# A nanobody against a DUF2635 domain-containing protein from Sphingomonas

The binder covers a patch of the target made of short strands, their adjoining loops and a helix bearing tryptophan and arginine.

Target sequence: MSDRRFIKPAPGLSVHDPETGRPLVPQGRGVAWNSWWQRRWNDRDVIATTEAEIAAAEKAAEKAAAKAATKPAEGSTEQ

Starting nanobody: QVQLVESGGGLVQAGGSLRLSCAASGRLGDDYLMGWFRQAQGKEREFVATILLDDGSTYYTNSVKGRFTISRDDATNTVYLQMNSLKPEDTAIYYCAALDPSSSTTRRPNDPNYYWGQGTQVTVSS

Computed backbone of the complex, before any changes:
């Protein structure tokens, strides 16, 4: 009965995610469609995205986090 | 406007079971979320489980999947958390929570305004 759709918060909004108890991540995620998400959609709290757009945003975020957390390699001990 | 009355907490040995209950008073829409959060000493309050009153959809944090079951009595505004295979790591104050979905979206990156119960202590001894 449920289907899977890819959604993200509309610009400037913080939308509660009942699966995590936290705000829906800004890049969006796939959700099992139910009455909660239908109401968020009807109220224009969420907008459509795609699996590919989510994956690209996550990869970009991972790359940015790795750059910000640059540190000596684990084998970098005094020799 | 909404009051939540919790029961069922206590002391239990690891591997044991407890069932928490939360009775809501006041007006709840059929589309409310209800659920459970917990706060261990020295930690932030964390999500445990929720149920959407409208269609019965349930959600669980990963550490409790397969062990905890949230359910609702169809005849009442009462929500249960059946906790099986309890571990010492489950020790926490457990809070019942309810959310009016009309307050679930904000213009700030804040958690929504849940109604909260008083909390009930669950202690799991090893």

Every structure and binding outcome here is predicted, not measured. Residues are numbered sequentially along each chain, not by an antibody scheme. Each round makes swaps in the binder and compares the result with the parent, the best design so far.

## Round 1: D31N, Y59K, P112R

Q: Do D31N, Y59K and P112R make the binder less effective?

A: Yes, predicted binding is far weaker. In the parent, D31 forms a salt bridge with target R39, Y59 lies against target P18 and E19 and hydrogen-bonds to N34, and P112 touches target H16. The variant has no reliable pose, so its contacts cannot be read.

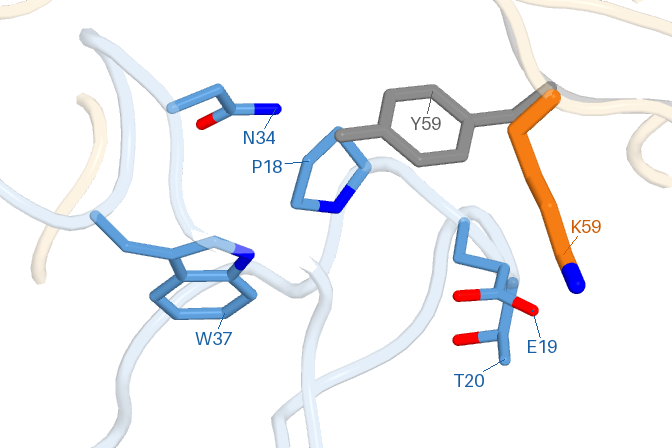
Y59K, overlaid on the parent's pose, near target P18, E19 and N34, with the old side chain gray, the new orange and the target blue. Throughout, dashed lines are the polar contacts of just the one model drawn; the discussion ignores those that don't recur across predictions.

## Round 2: L33N, S57G, T106I

Q: Only variants that improve binding make the budget. Does L33N with S57G and T106I qualify?

A: It doesn't; predicted binding drops sharply. The parent's L33 covers target P18 and W36, S57 hydrogen-bonds to target N34, and T106 pairs backbones with target S14. No dependable pose emerges. Polar asparagine may suit that hydrophobic patch poorly, but it is not tested alone.

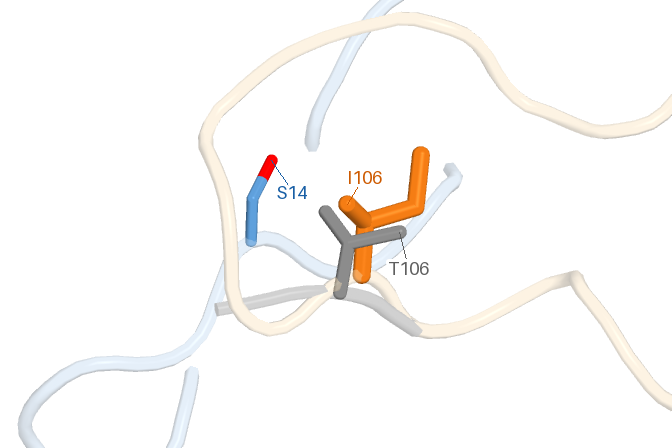
T106I beside target S14.

## Round 3: S104A, T106V

Q: With S104A and T106V, would the binder hold on more firmly?

A: Yes, more firmly in the model, and this becomes the parent. Both CDR3 positions keep their backbone hydrogen bonds, to target H16 and S14 respectively, so neither hydroxyl seems needed. Binder R108 gains a backbone bond with target G12, and P101 trades target W36 for R40. The swaps share the credit.

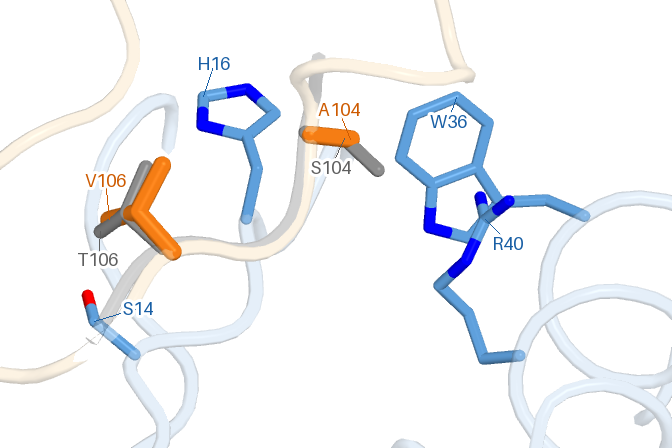
S104A and T106V with target S14, H16, W36 and R40.

## Round 4: P101S

Q: What does P101S do to the strength of the complex?

A: It is predicted to strengthen it, and the swap is kept. Proline bonds to target R40 only through its backbone, whereas serine offers a side-chain hydrogen bond. That hydroxyl plausibly explains the gain, alongside new contacts from binder T105 to target V15 and binder D111 to target S14.

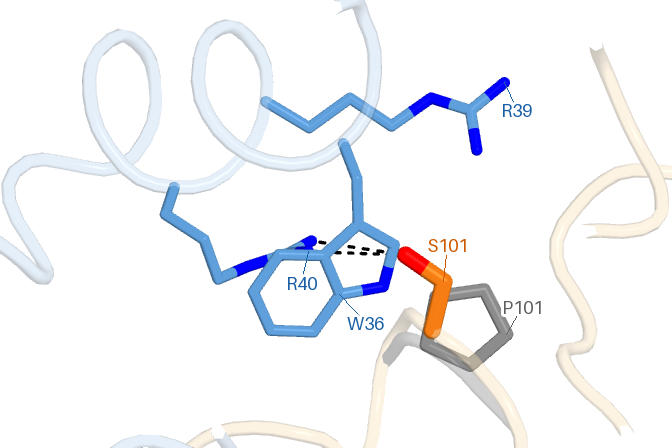
P101S with target W36, R39 and R40.

## Round 5: R108I, P109G

Q: True or false: R108I with P109G changes binding very little.

A: True, as predicted, so the parent stays. Isoleucine keeps arginine's backbone bond to target G12 and its contact with L13, but lets go of S14. Position 109 has no lasting target contact as either residue.

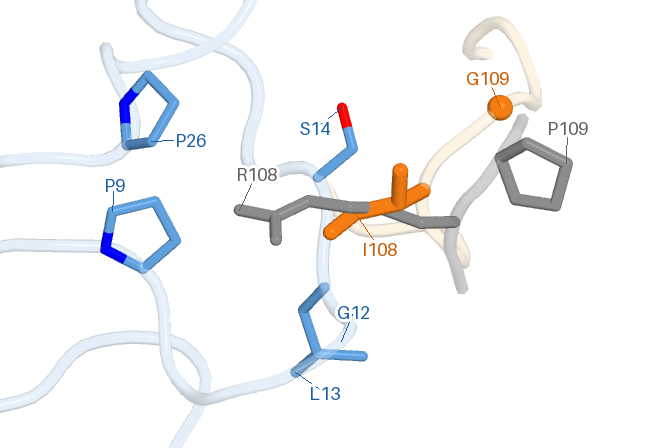
R108I and P109G near target G12, L13 and S14.

## Round 6: L33P, L99I, R108Y

Q: Do L33P, L99I and R108Y make the binder less effective?

A: Yes, much less, by prediction. P33 still touches target W36 and I99 still touches H16, but Y108 retains only the backbone bond to G12. Binder L52 leaves target W36, and S101 loses its bond to R40. Proline could distort CDR1, though no swap is isolated.

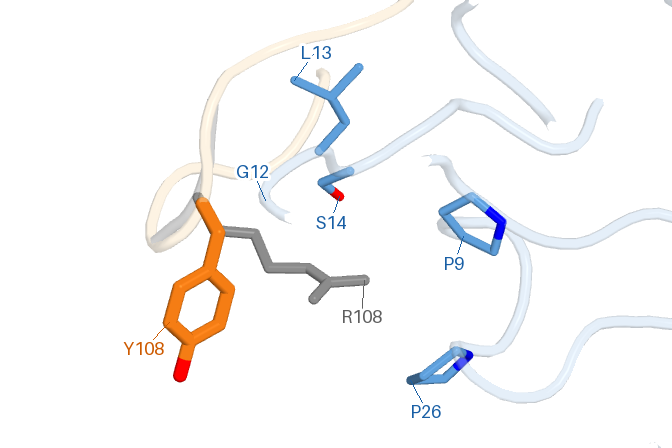
R108Y near target G12, L13 and S14.

## Round 7: R108I

Q: Does R108I alone earn a place on a budget reserved for better binders?

A: It doesn't; computed binding goes down. Isoleucine reproduces arginine's contacts with target G12, L13 and S14. The losses lie elsewhere: binder D111 leaves target S14 and P23, and binder D55 releases target S35. The effect may be indirect.

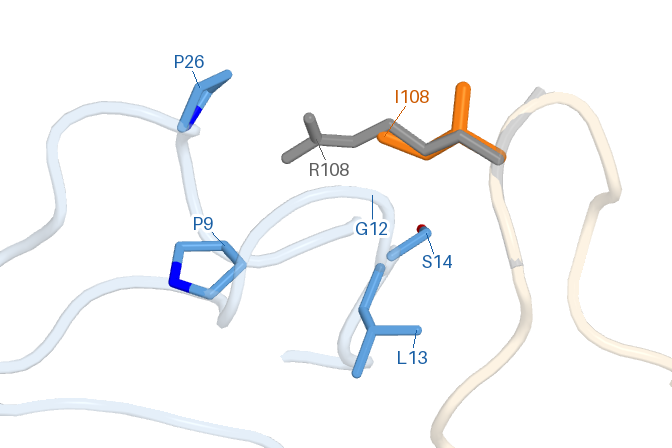
R108I near target G12, L13 and S14.

## Round 8: R108V

Q: Had the parent carried R108V, would it grip more firmly?

A: No, less firmly in the model. Valine also preserves the local contacts, and binder D111 again loses target S14 and P23. Arginine may help position this parent's CDR3 in a way that short, branched side chains do not.

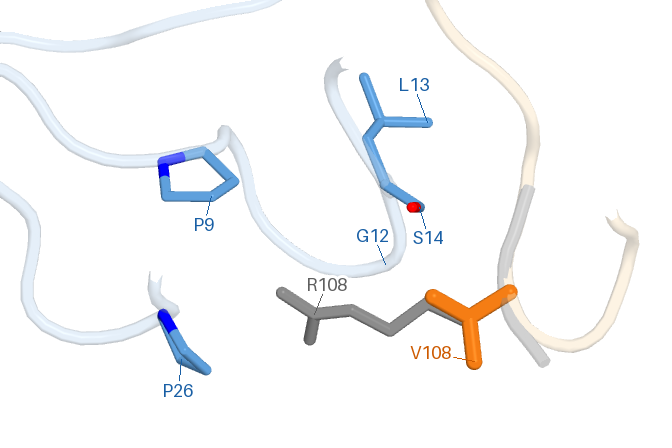
R108V near target G12, L13 and S14.

## Round 9: Y32F, R108I

Q: What do Y32F and R108I do to the complex?

A: They weaken it, according to the prediction. Position 32 in CDR1 stays off the target, while I108 keeps arginine's contacts. Binder D111 loses the same partners as with R108I alone, so Y32F offers no evident rescue.

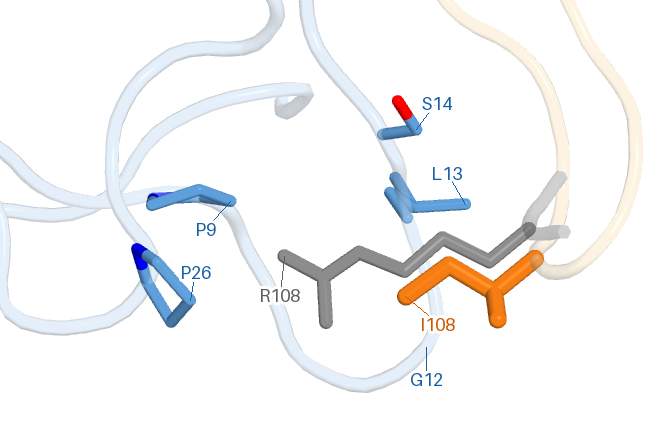
R108I alongside target G12, L13 and S14.

## Round 10: Y32F, S57T, Y114F

Q: True or false: Y32F, S57T and Y114F together change binding very little.

A: False; predicted binding improves, and all three pass into the new parent. F114 still rests on target H16 without tyrosine's hydrogen bond. T57 gives up serine's faint contact with target N34, and F32 remains clear of the target. Binder D31 gains contact with target R39, but D55 and D111 lose bonds, so the contacts do not readily explain the improvement.

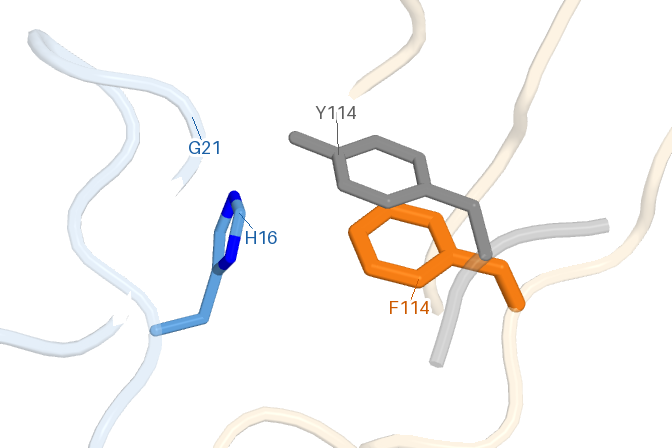
Y114F with target H16 and G21.

## Round 11: S102R, R108I

Q: Do S102R and R108I make the binder less effective?

A: No; it is predicted to be about equally effective, and the parent stays. Position 102 makes no stable target contact before or after, and I108 matches arginine along target G12 to S14. Binder L33 slips off target P18 at no apparent cost.

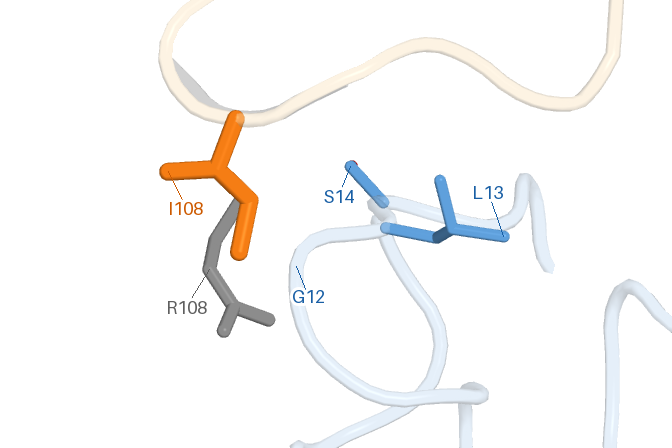
R108I beside target G12, L13 and S14.

## Round 12: R108I

Q: The budget covers improvements only. Does R108I qualify on this parent?

A: It doesn't; predicted binding is flat. Contacts at 108 persist, though binder A104 leaves target R40. This parent already lacks the D111 contacts lost in round 7, which may be why the same swap now costs nothing noticeable.

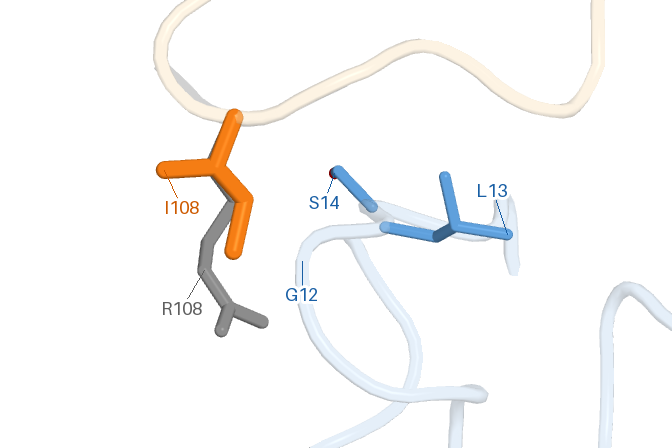
R108I against target G12, L13 and S14.

## Round 13: L33I, L52E, S101D

Q: With L33I, L52E and S101D, would the binder hold on more firmly?

A: No, less firmly, and in a different predicted pose. E52 forms a salt bridge with target R39, and D101 with R39 and R40. However, D101 sits near the like-charged target D43, I33 leaves target P18, and E52 leaves both P18 and W36. The new charge pairs apparently cannot make up for this.

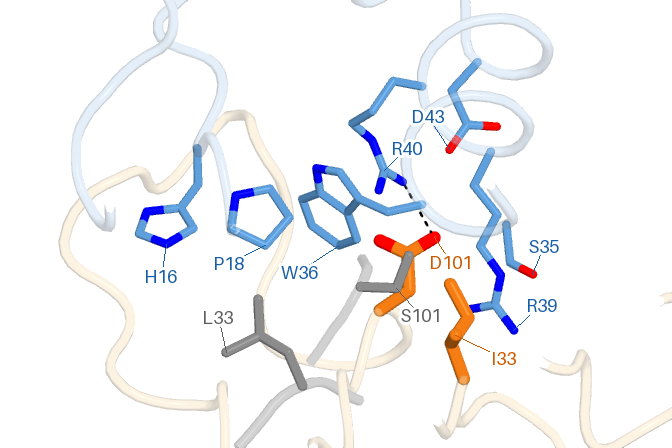
S101D and L33I with target P18, W36, R39, R40 and D43.

## Round 14: G29D, R108I, N113D

Q: What do G29D, R108I and N113D do to the strength of the complex?

A: Nothing notable in the prediction, so none is kept. Like the residues they replace, the aspartates have no consistent target partner, and I108 preserves the contacts with target G12 to S14.

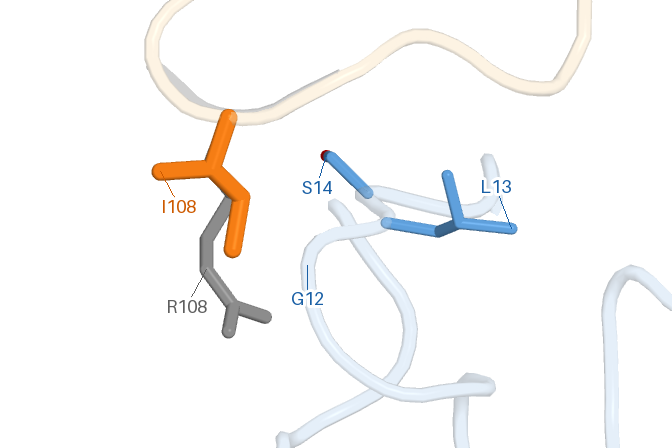
R108I next to target G12, L13 and S14.

## Round 15: L33I, Y59L, T105N

Q: True or false: L33I, Y59L and T105N change binding very little.

A: False; modelled binding deteriorates greatly. N105 keeps target L13 but loses threonine's contact with V15 and hydrogen bond to D45. L59 cannot supply tyrosine's bond to target N34, and I33 leaves target P18. Any of these losses could contribute.

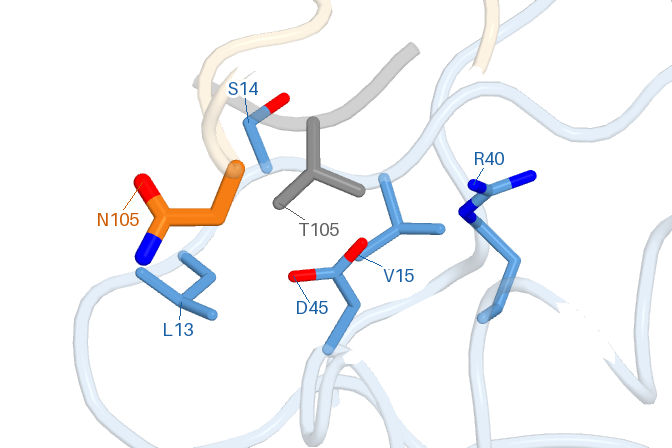
T105N with target L13, V15 and D45.

## Round 16: L33A, L52M, T105N

Q: Do L33A, L52M and T105N make the binder less effective?

A: Yes, far less in the prediction. M52 retains leucine's contacts with target P18 and W36, but the smaller A33 reaches only W36. N105 loses target L13 and again the D45 bond. Threonine probably fits by offering both a methyl and a hydroxyl, though both T105N variants also alter L33.

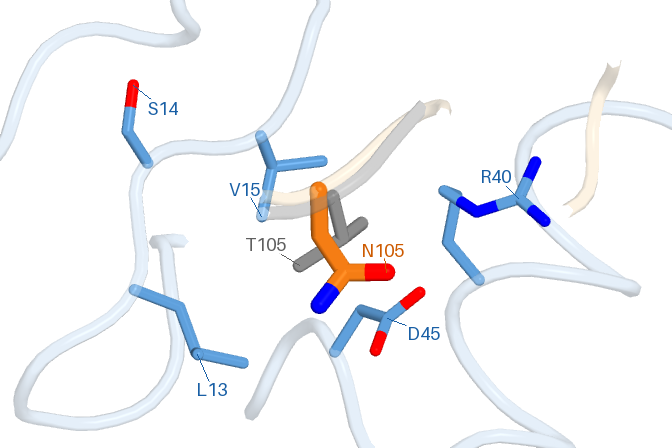
T105N near target L13, V15 and D45.

## Round 17: D31E, T50I, R108H

Q: If only better binders are funded, does D31E with T50I and R108H qualify?

A: It doesn't; expected binding falls. E31 still touches target R39, and H108 adds a bond to target L13's backbone. I50 lacks the hydroxyl that bonds to target P18's backbone, and binder L33 and L52 also leave P18. That loosening is a plausible cause.

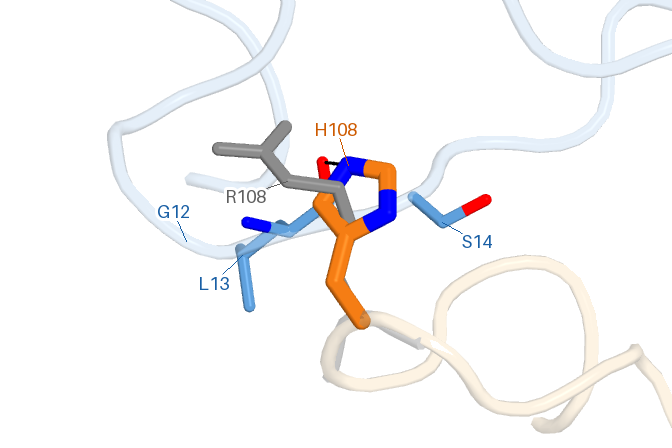
R108H with target G12, L13 and S14.

## Round 18: R108I, N113D

Q: Had the parent carried R108I and N113D, would it grip more firmly?

A: No, about as firmly in the model, so the parent stands. I108 maintains arginine's backbone bond to target G12 and its packing, while position 113 stays out of the interface.

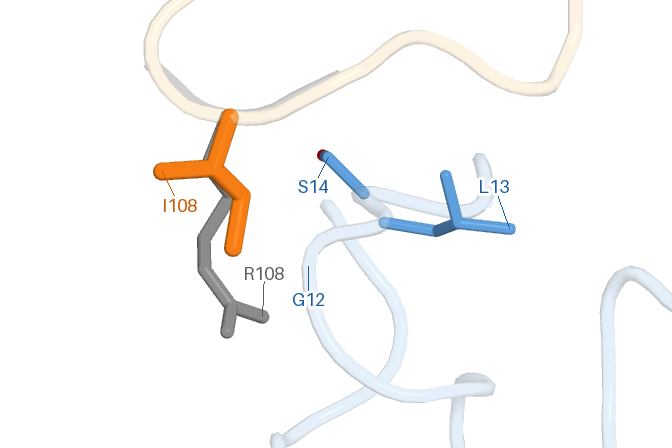
R108I by target G12, L13 and S14.

## The overall best design

The round 10 design carries Y32F, S57T, P101S, S104A, T106V and Y114F. It is predicted to bind far better than the start, with a confidently modelled interface.

Final sequence: QVQLVESGGGLVQAGGSLRLSCAASGRLGDDFLMGWFRQAQGKEREFVATILLDDGTTYYTNSVKGRFTISRDDATNTVYLQMNSLKPEDTAIYYCAALDSSSATVRRPNDPNFYWGQGTQVTVSS

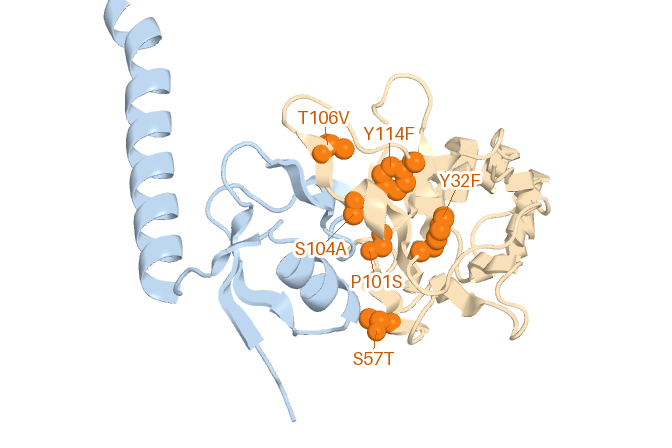
The final complex, with the target pale blue, the binder pale orange and side chains that differ from the start as orange spheres.

## What this target wants

The predictions favor a CDR3 that runs along the target's strand, with binder A104, V106 and R108 bonding backbone to backbone with target H16, S14 and G12. Small nonpolar side chains suit 104 and 106. At 108, isoleucine is tolerated in the final design, but no replacement improves on arginine.

They also favor hydrophobic cover: binder L33 and L52 over target P18 and W36, L99 and F114 against H16, and framework F47 on E19 to G21. Around these sit hydroxyls, with binder T50 bonding to target P18, Y59 to N34, S101 to R40 and T105 to D45. Binder D54 supplies the acidic partner for target R39. Of the improvements, only P101S is isolated.

Avoid replacing L33, stripping those hydroxyls or putting acids at 52 and 101. All come with weaker predicted binding, although always in combination with other swaps. Adding charge at 29, 102 or 113, away from the target, brings no predicted gain in the variants tried.